The target is Protease I from Proteiniclasticum, possibly a single domain of the protein, and the binder is a 115-residue nanobody.

Target sequence: MKILSFVADIFEDLELWYPLIRLKEEGWEVDVVALDKKKVYTGKYGLKAEANKTYDEVKSEDYDGLLIPGGYAPDILRVEEDCIRLTKEFNEQGKPIGMICHAGWVPVTADILRGKTGTSTKKIKADLEGAGMTWVDKEVVVSENIISSRSPKDLHVYTTAFIDEVKKYKEGK

Starting nanobody: QVQLVESGGALVQPGGSLRLSCAASGFTFKIHIVRWYRQAPGKEREWVAGMVPSFDITSYEDSVKGRFTISRDDARNTVYLQMNSLKPEDTAVYYCNVFSRGEYWGQGTQVTVSS

Predicted structure:
């Protein structure tokens, strides 16, 4: 299994790192993609991250799922054209997309949430509803290919659900 | 029962050193992410240092970089913060924080740096 993760400054530290750790424990490959492989990205609470790929080095067809961390990072990511293009491509291919906390701003911008059910931090509920998503207050929601959760308290069920949906996607191929 | 117990806080003179310990017990799942925080009187809790051992990442708040070192001993299930060249502004209650399928906090240990 091979998973792509976005990163940008002021990512929520746990929402980036915990899913990556869990995927590594599954024996899966993970690539972190951003504009600049030389930049050290700094989390909201100080943990560092680096991308090992630039956007021109990745093809969505080579991956089995997408992870989008929360924090402030989604506000940066939502204006990165390659990030939005990749998000649309993963959705078109029916691949699992994980969005936690503020991460839903990226799928909103990619316009892939219409008719789906999901969750987030309450802070962006209105934005997700405005994009045609039914918002619910649950620790994890799986709706078609979208896996969503609210905050770091939900990470254990979020990551388990994401892993399960990637396995289901691969079985159906 | 999940438990985090900090120890090693003390009164020390400026320029001195301390080693804080955080002993973890009762965890069913691996500890994935370790952080140290501190809270000075009348201030908000602030992040000091963190590590993601499985990715060989350590990071530090700018004012402690080069002076503090986070480490762990997996055999003893214990995390450490080595604090060198201590300054009065390092005076705070220091808290251990771990993530292991949930976020857990210790109760803190007092560090006082004063003449």
């Amino acid at each position: 299994m091979k998973i792509l993760s976005f990163v940008a400054d002021i990512f929520e530290d746990l929402e980036l790192w915990y899913p990556l750790i869990r995927l590594k424990e599954e024996g899966w490959e993970v690539d972190v993609v951003a504009l600049d492989k030389k930049k050290v990205y700094t989390g909201k609470y100080g943990l560092k991250a680096e991308a090992n790929k630039t956007y021109d080095e990745v093809k969505s067809e080579d991956y089995d799922g997408l992870l989008i961390p929360g924090g402030y990072a989604p506000d940066i990511l939502r204006v990165e054209e390659d990030c939005i293009r990749l998000t649309k491509e993963f959705n078109e291919q029916g691949k699992p997309i994980g969005m936690i906390c503020h991460a839903g701003w990226v799928p909103v911008t990619a316009d892939i949430l219409r008719g789906k059910t999901g969750t987030s931090t309450k802070k962006i509920k209105a934005d997700l509803e405005g994009a045609g998503m039914t918002w619910v207050d649950k620790e994890v929601v799986v709706s078609e290919n979208i896996i969503s959760s609210r905050s770091p308290k939900d990470l254990h069920v979020y990551t388990t659900a994401f892993i399960d949906e990637v396995k289901k996607y691969k079985e159906g191929k | 029962q999940v438990q985090l117990v900090e120890s090693g806080g003390a009164l020390v003179q400026p320029g001195g050193s301390l080693r804080l310990s955080c002993a973890a017990s009762g965890f069913t799942f691996k500890i994935h992410i370790v952080r140290w925080y501190r809270q000075a009187p009348g201030k908000e809790r602030e992040w000091v240092a963190g590590m993601v051992p499985s990715f060989d990442i350590t990071s530090y708040e700018d004012s402690v970089k080069g002076r503090f070192t986070i480490s762990r001993d997996d055999a003893r299930n214990t995390v450490y913060l080595q604090m060198n060249s201590l300054k009065p502004e390092d005076t705070a209650v220091y808290y251990c924080n771990v993530f292991s399928r949930g976020e857990y906090w210790g109760q803190g240990t007092q560090v006082t740096v004063s003449s």

Residues are numbered sequentially along each chain, without an antibody numbering scheme. Nothing here is measured in the laboratory: every structure and every effect comes from computational prediction.

The site is largely hydrophobic. Target helices present L14, W17, Y18, L20, I21, K24, L155 and H156, and beside them lie loop residue Y45 and strand residues G46, L47 and K48. The nanobody meets this surface with all three CDRs and framework residue W47. Each round tests one replacement in the reference, the best design up to that point.

## Round 1: position 35

R to I at position 35, applied to the starting nanobody, yields a looser predicted binder. In CDR1, R35 rests against target L14. Isoleucine could suit a leucine neighbour, but the variant has no reliable pose, suggesting that arginine's reach or charge matters.

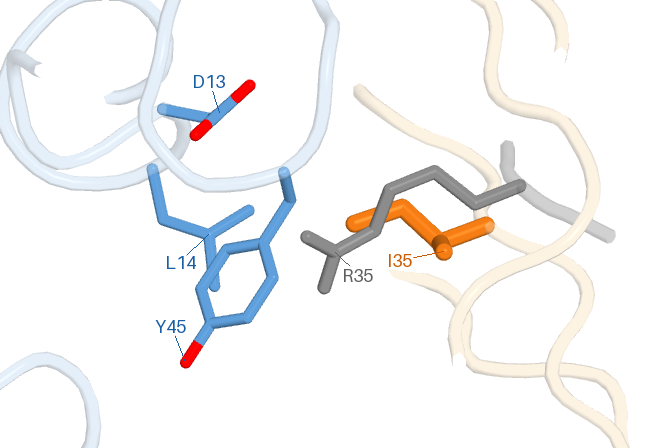
R to I at position 35 near target D13, L14 and Y45, with the old side chain gray, the new one orange and target residues blue. Each close-up shows one of several predicted models, with close polar atoms joined by dashes; only those that persist from model to model count as bonds in the text.

## Round 2: position 55

The mutant with F to V at position 55 should bind less avidly than the reference. This CDR2 ring spans target W17, L20, I21 and K24. The variant cannot be placed with confidence; valine is probably too small to cover the same patch.

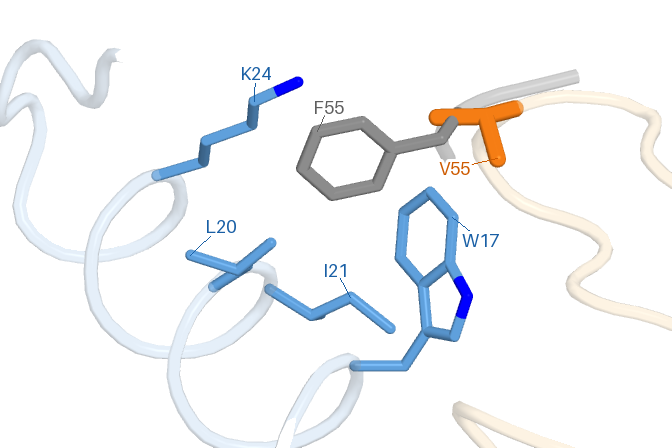
F to V at position 55, with target W17, L20, I21 and K24.

## Round 3: position 50

G to V at position 50 versus the reference: in predicted binding, a large advantage to the reference. G50, in CDR2, only grazes target L47. A side chain might extend that contact, but no dependable complex emerges with valine, so there may be little room.

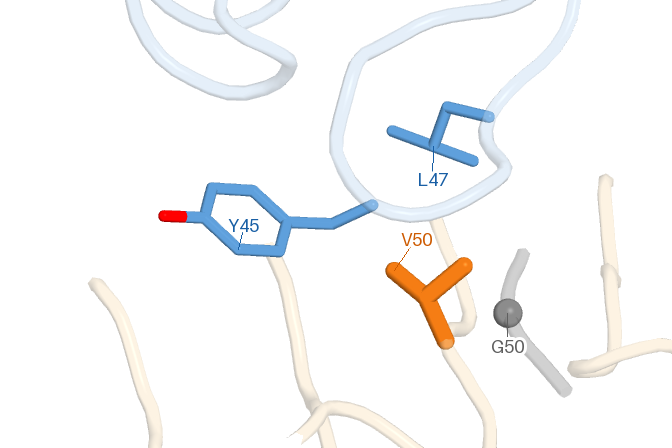
G to V at position 50, with target Y45 and L47.

## Round 4: position 50

G to Q at position 50 yields a much looser binder in the prediction. Glutamine is flexible and polar where valine is branched and hydrophobic, yet its pose is also uncertain. Added bulk near target L47 is the likely common problem.

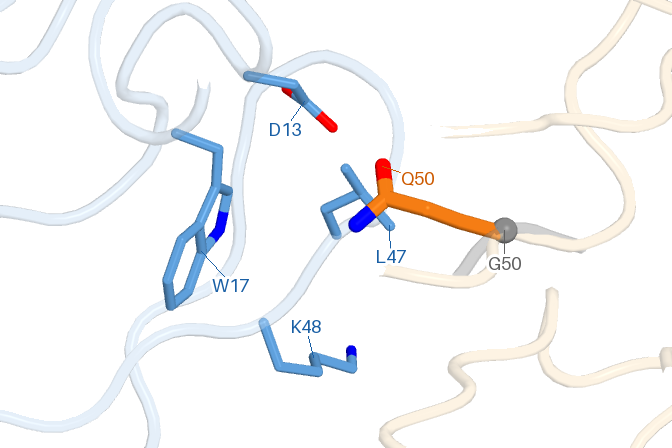
G to Q at position 50, overlaid on the reference pose, with target D13, W17, L47 and K48.

## Round 5: position 101

The mutant with R to L at position 101 should bind far less avidly than the reference. R101, in CDR3, lies against target H156. Leucine is shorter and uncharged, and the variant finds no settled orientation. That modest contact alone does not explain so large an effect.

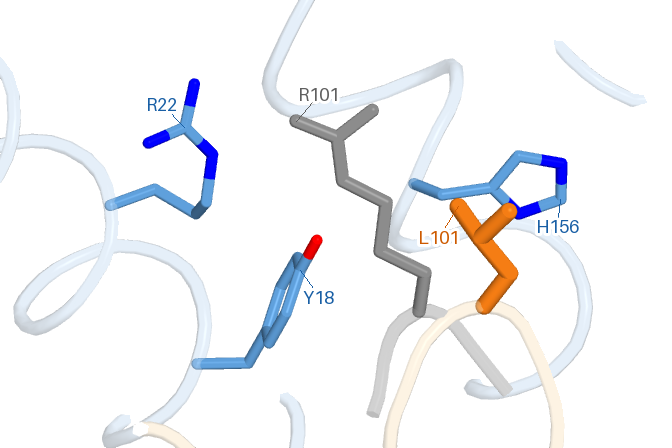
R to L at position 101, overlaid on the reference pose, with target Y18, R22 and H156.

## Round 6: position 99

For F to L at position 99, computed binding strongly favors the reference. F99, in CDR3, sits against target L14, Y18 and L155. Leucine keeps the hydrophobic character but gives no trustworthy pose, which suggests that this cluster needs the broad, flat ring.

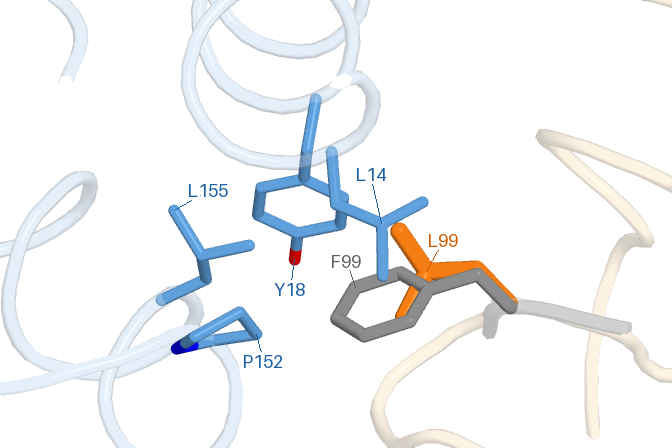
F to L at position 99, with target L14, Y18, P152 and L155.

## Round 7: position 35

R to E at position 35 yields a much looser predicted binder. Arginine's contact with target L14 has no clear counterpart, as the variant's placement is unresolved. Glutamate shortens the side chain and reverses its charge, plausibly a poor match for nearby target D13.

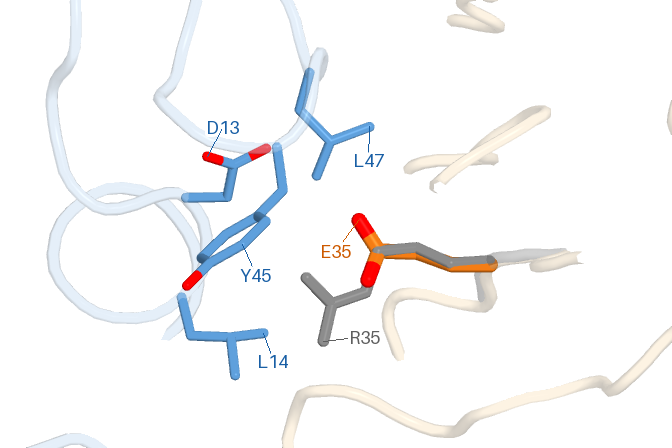
R to E at position 35, overlaid on the reference pose, with target D13, L14, Y45 and L47.

## Round 8: position 99

The mutant with F to W at position 99 should bind less avidly than the reference. Tryptophan remains aromatic and costs less than leucine, but its pose is unreliable too. The double ring may fit poorly among target L14, Y18 and L155.

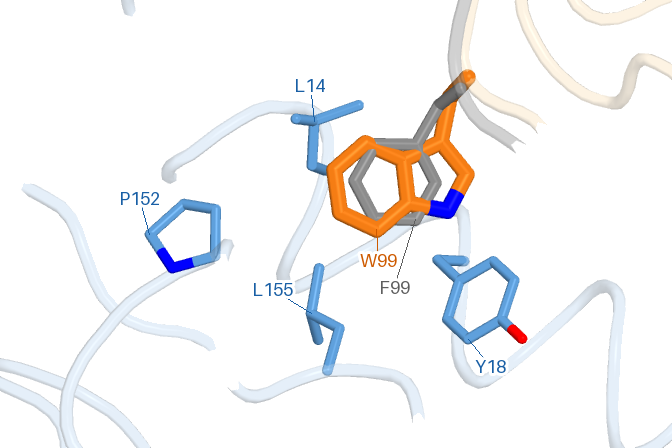
F to W at position 99, with target L14, Y18, P152 and L155.

## Round 9: position 54

S to I at position 54 versus the reference: the predicted binding advantage goes to the variant. In CDR2, S54 forms a backbone hydrogen bond to target K24. Isoleucine trades this for packing against target I21 and K24, probably extending the hydrophobic cover that binder F55 gives this helix. The variant becomes the reference, and I54 is carried forward.

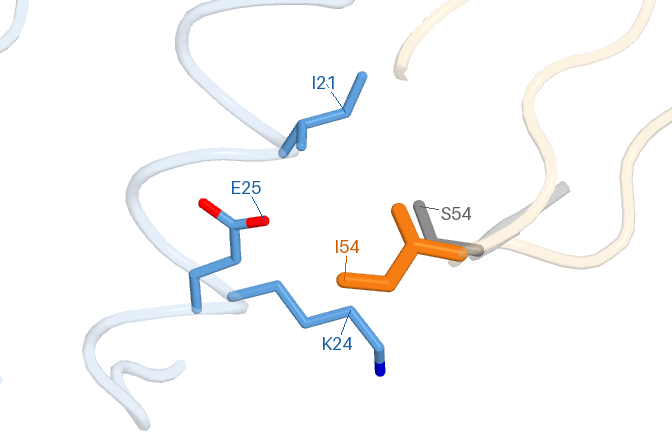
S to I at position 54, with target I21, K24 and E25.

## Round 10: position 101

R to F at position 101, applied to the new reference, yields a much looser modelled binder. A ring could in principle stack on target H156, which arginine contacts, but no convincing complex results. As with leucine, losing a charged, hydrogen-bonding tip may be responsible.

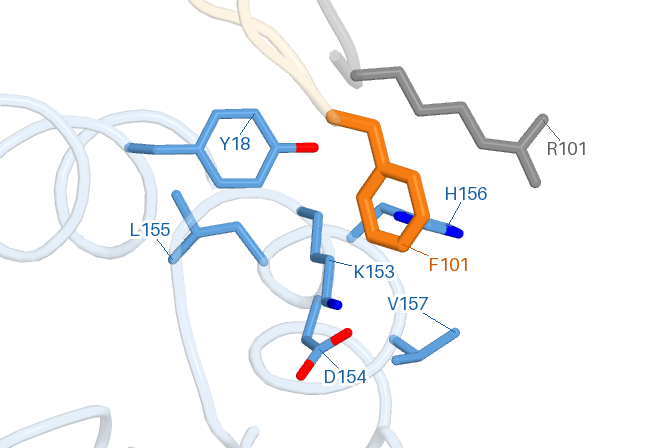
R to F at position 101, overlaid on the reference pose, with target Y18, K153, D154, L155, H156 and V157.

## Round 11: position 99

The mutant with F to Y at position 99 should bind less avidly than the reference. Tyrosine retains the contacts with target L14, Y18 and L155 and adds a hydrogen bond to the backbone of target P152. Elsewhere, binder V52 gains and binder R35 loses contact with target L47, while binder S59 hydrogen-bonds to the target G46 backbone. These contacts do not readily explain the decline; even a hydroxyl may disturb a close fit.

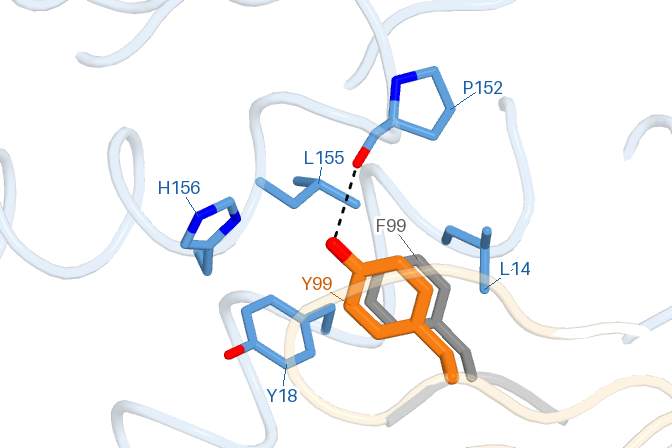
F to Y at position 99, with target L14, Y18, P152, L155 and H156.

## Round 12: position 101

For R to I at position 101, the reference holds a large advantage in expected binding. Arginine's contact with target H156 gives way to an ill-defined pose. Aliphatic and aromatic replacements fare alike, so this position appears to need something hydrophobicity cannot supply.

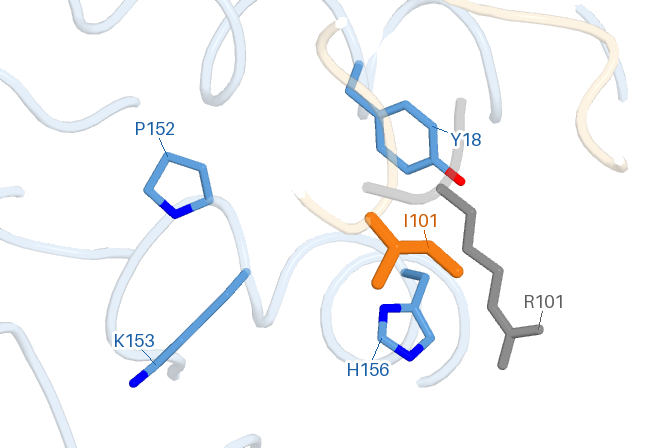
R to I at position 101, overlaid on the reference pose, with target Y18, P152, K153 and H156.

## Round 13: position 50

G to N at position 50 yields a much looser predicted binder. Even this compact polar residue leaves the docking uncertain. Glycine may let target L47 approach closely, or support a backbone shape that the replacements disturb.

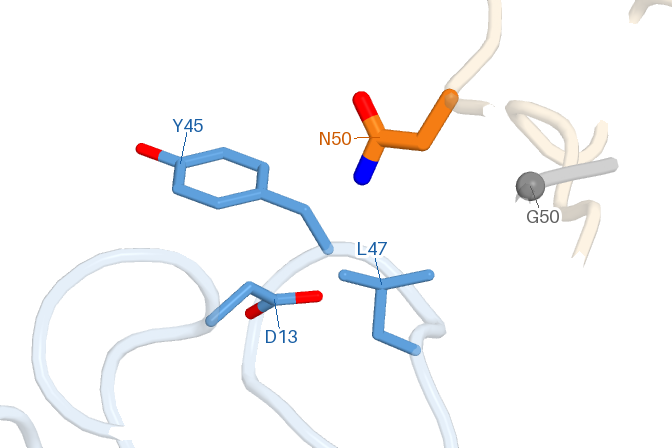
G to N at position 50, with target D13, Y45 and L47.

## Round 14: position 35

The mutant with R to Y at position 35 should bind far less avidly than the reference. Arginine now touches target L14 and L47, whereas tyrosine keeps only L14. Binder S59 shifts from target K48 to G46 and L47, hydrogen-bonding to the G46 backbone. Binder W47 loses target G46, and binder F55 loses target L20. The rigid ring seems unable to stand in for a long, flexible cation.

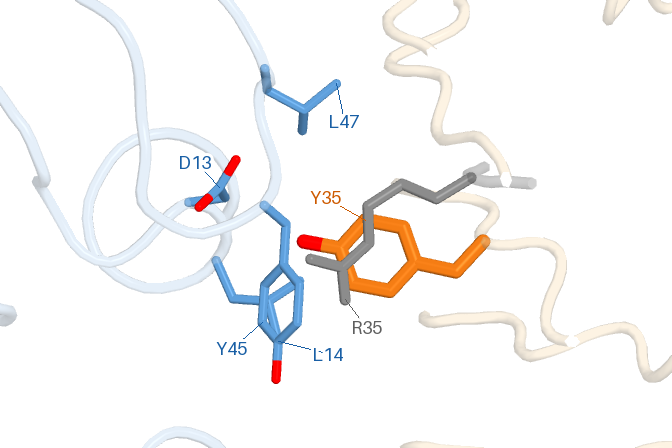
R to Y at position 35, with target D13, L14, Y45 and L47.

## Round 15: position 57

I to M at position 57 versus the reference: in predicted binding, a large advantage to the variant. In CDR2, isoleucine contacts only target W17, while methionine reaches both W17 and L47. Its longer, unbranched chain probably bridges helix and strand. Binder Y37 gains a hydrogen bond to the target Y45 backbone, and binder W47 gains target L47 and K48, although binder I33 loses target L14. This variant, carrying I54 and M57, becomes the reference.

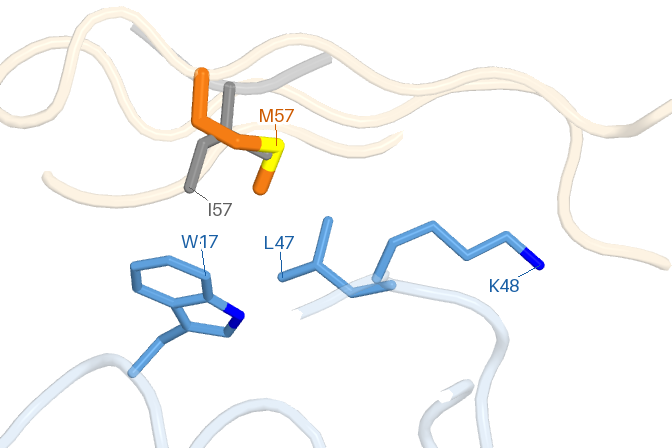
I to M at position 57, with target W17, L47 and K48.

## Round 16: position 54

I to R at position 54 yields a much looser computed binder. Isoleucine here lies against target I21, K24 and E25. Arginine keeps the latter two and hydrogen-bonds to the K24 backbone, and binder I33 regains target L14, but position 54 no longer touches I21. Serine also lacks that contact, so covering I21 appears more valuable than a hydrogen bond.

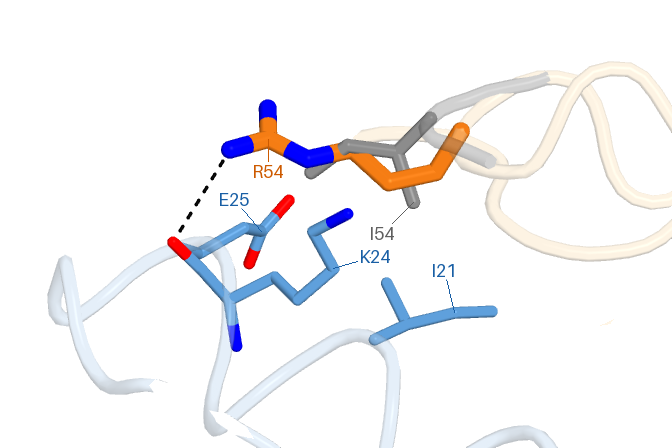
I to R at position 54, with target I21, K24 and E25.

## The resulting design

The best design combines S to I at position 54 with I to M at position 57. It is predicted to bind far better than the starting nanobody, with a confidently modelled interface.

Final nanobody: QVQLVESGGALVQPGGSLRLSCAASGFTFKIHIVRWYRQAPGKEREWVAGMVPIFDMTSYEDSVKGRFTISRDDARNTVYLQMNSLKPEDTAVYYCNVFSRGEYWGQGTQVTVSS

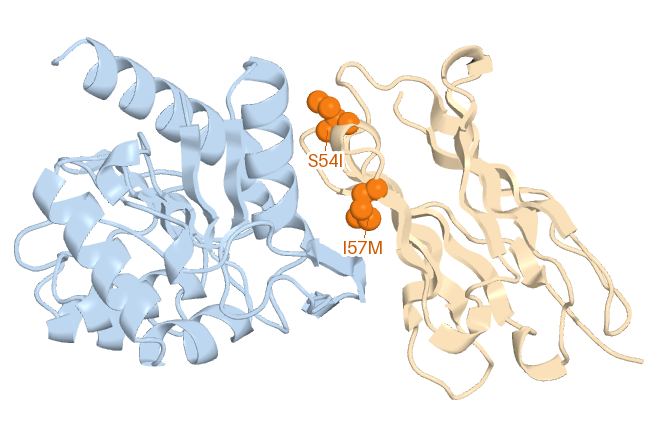
The final complex, with the target pale blue, the binder pale orange and the side chains replaced at positions 54 and 57 as orange spheres.

## What the target wants

The predictions favor broad hydrophobic coverage from CDR2: a branched aliphatic residue at binder position 54 against target I21, phenylalanine at 55 across target W17, L20, I21, K24 and V30, and a flexible methionine at 57 joining target W17 to L47. In CDR3, phenylalanine at 99 suits target L14, Y18 and L155 better than leucine, tyrosine or tryptophan.

They also favor glycine at binder position 50, arginine at 101 beside target H156, and arginine at 35, which forms a salt bridge with target D13 in the final model. Other binder residues support the interface but are untested, including K30 and H32 at target E25, and Y37 and W47 along the target's Y45 to K48 segment.

The replacements to avoid, by these predictions, add bulk at 50, shrink the ring at 55, alter the ring at 99, remove either arginine, or trade hydrophobic packing at 54 for a hydrogen bond.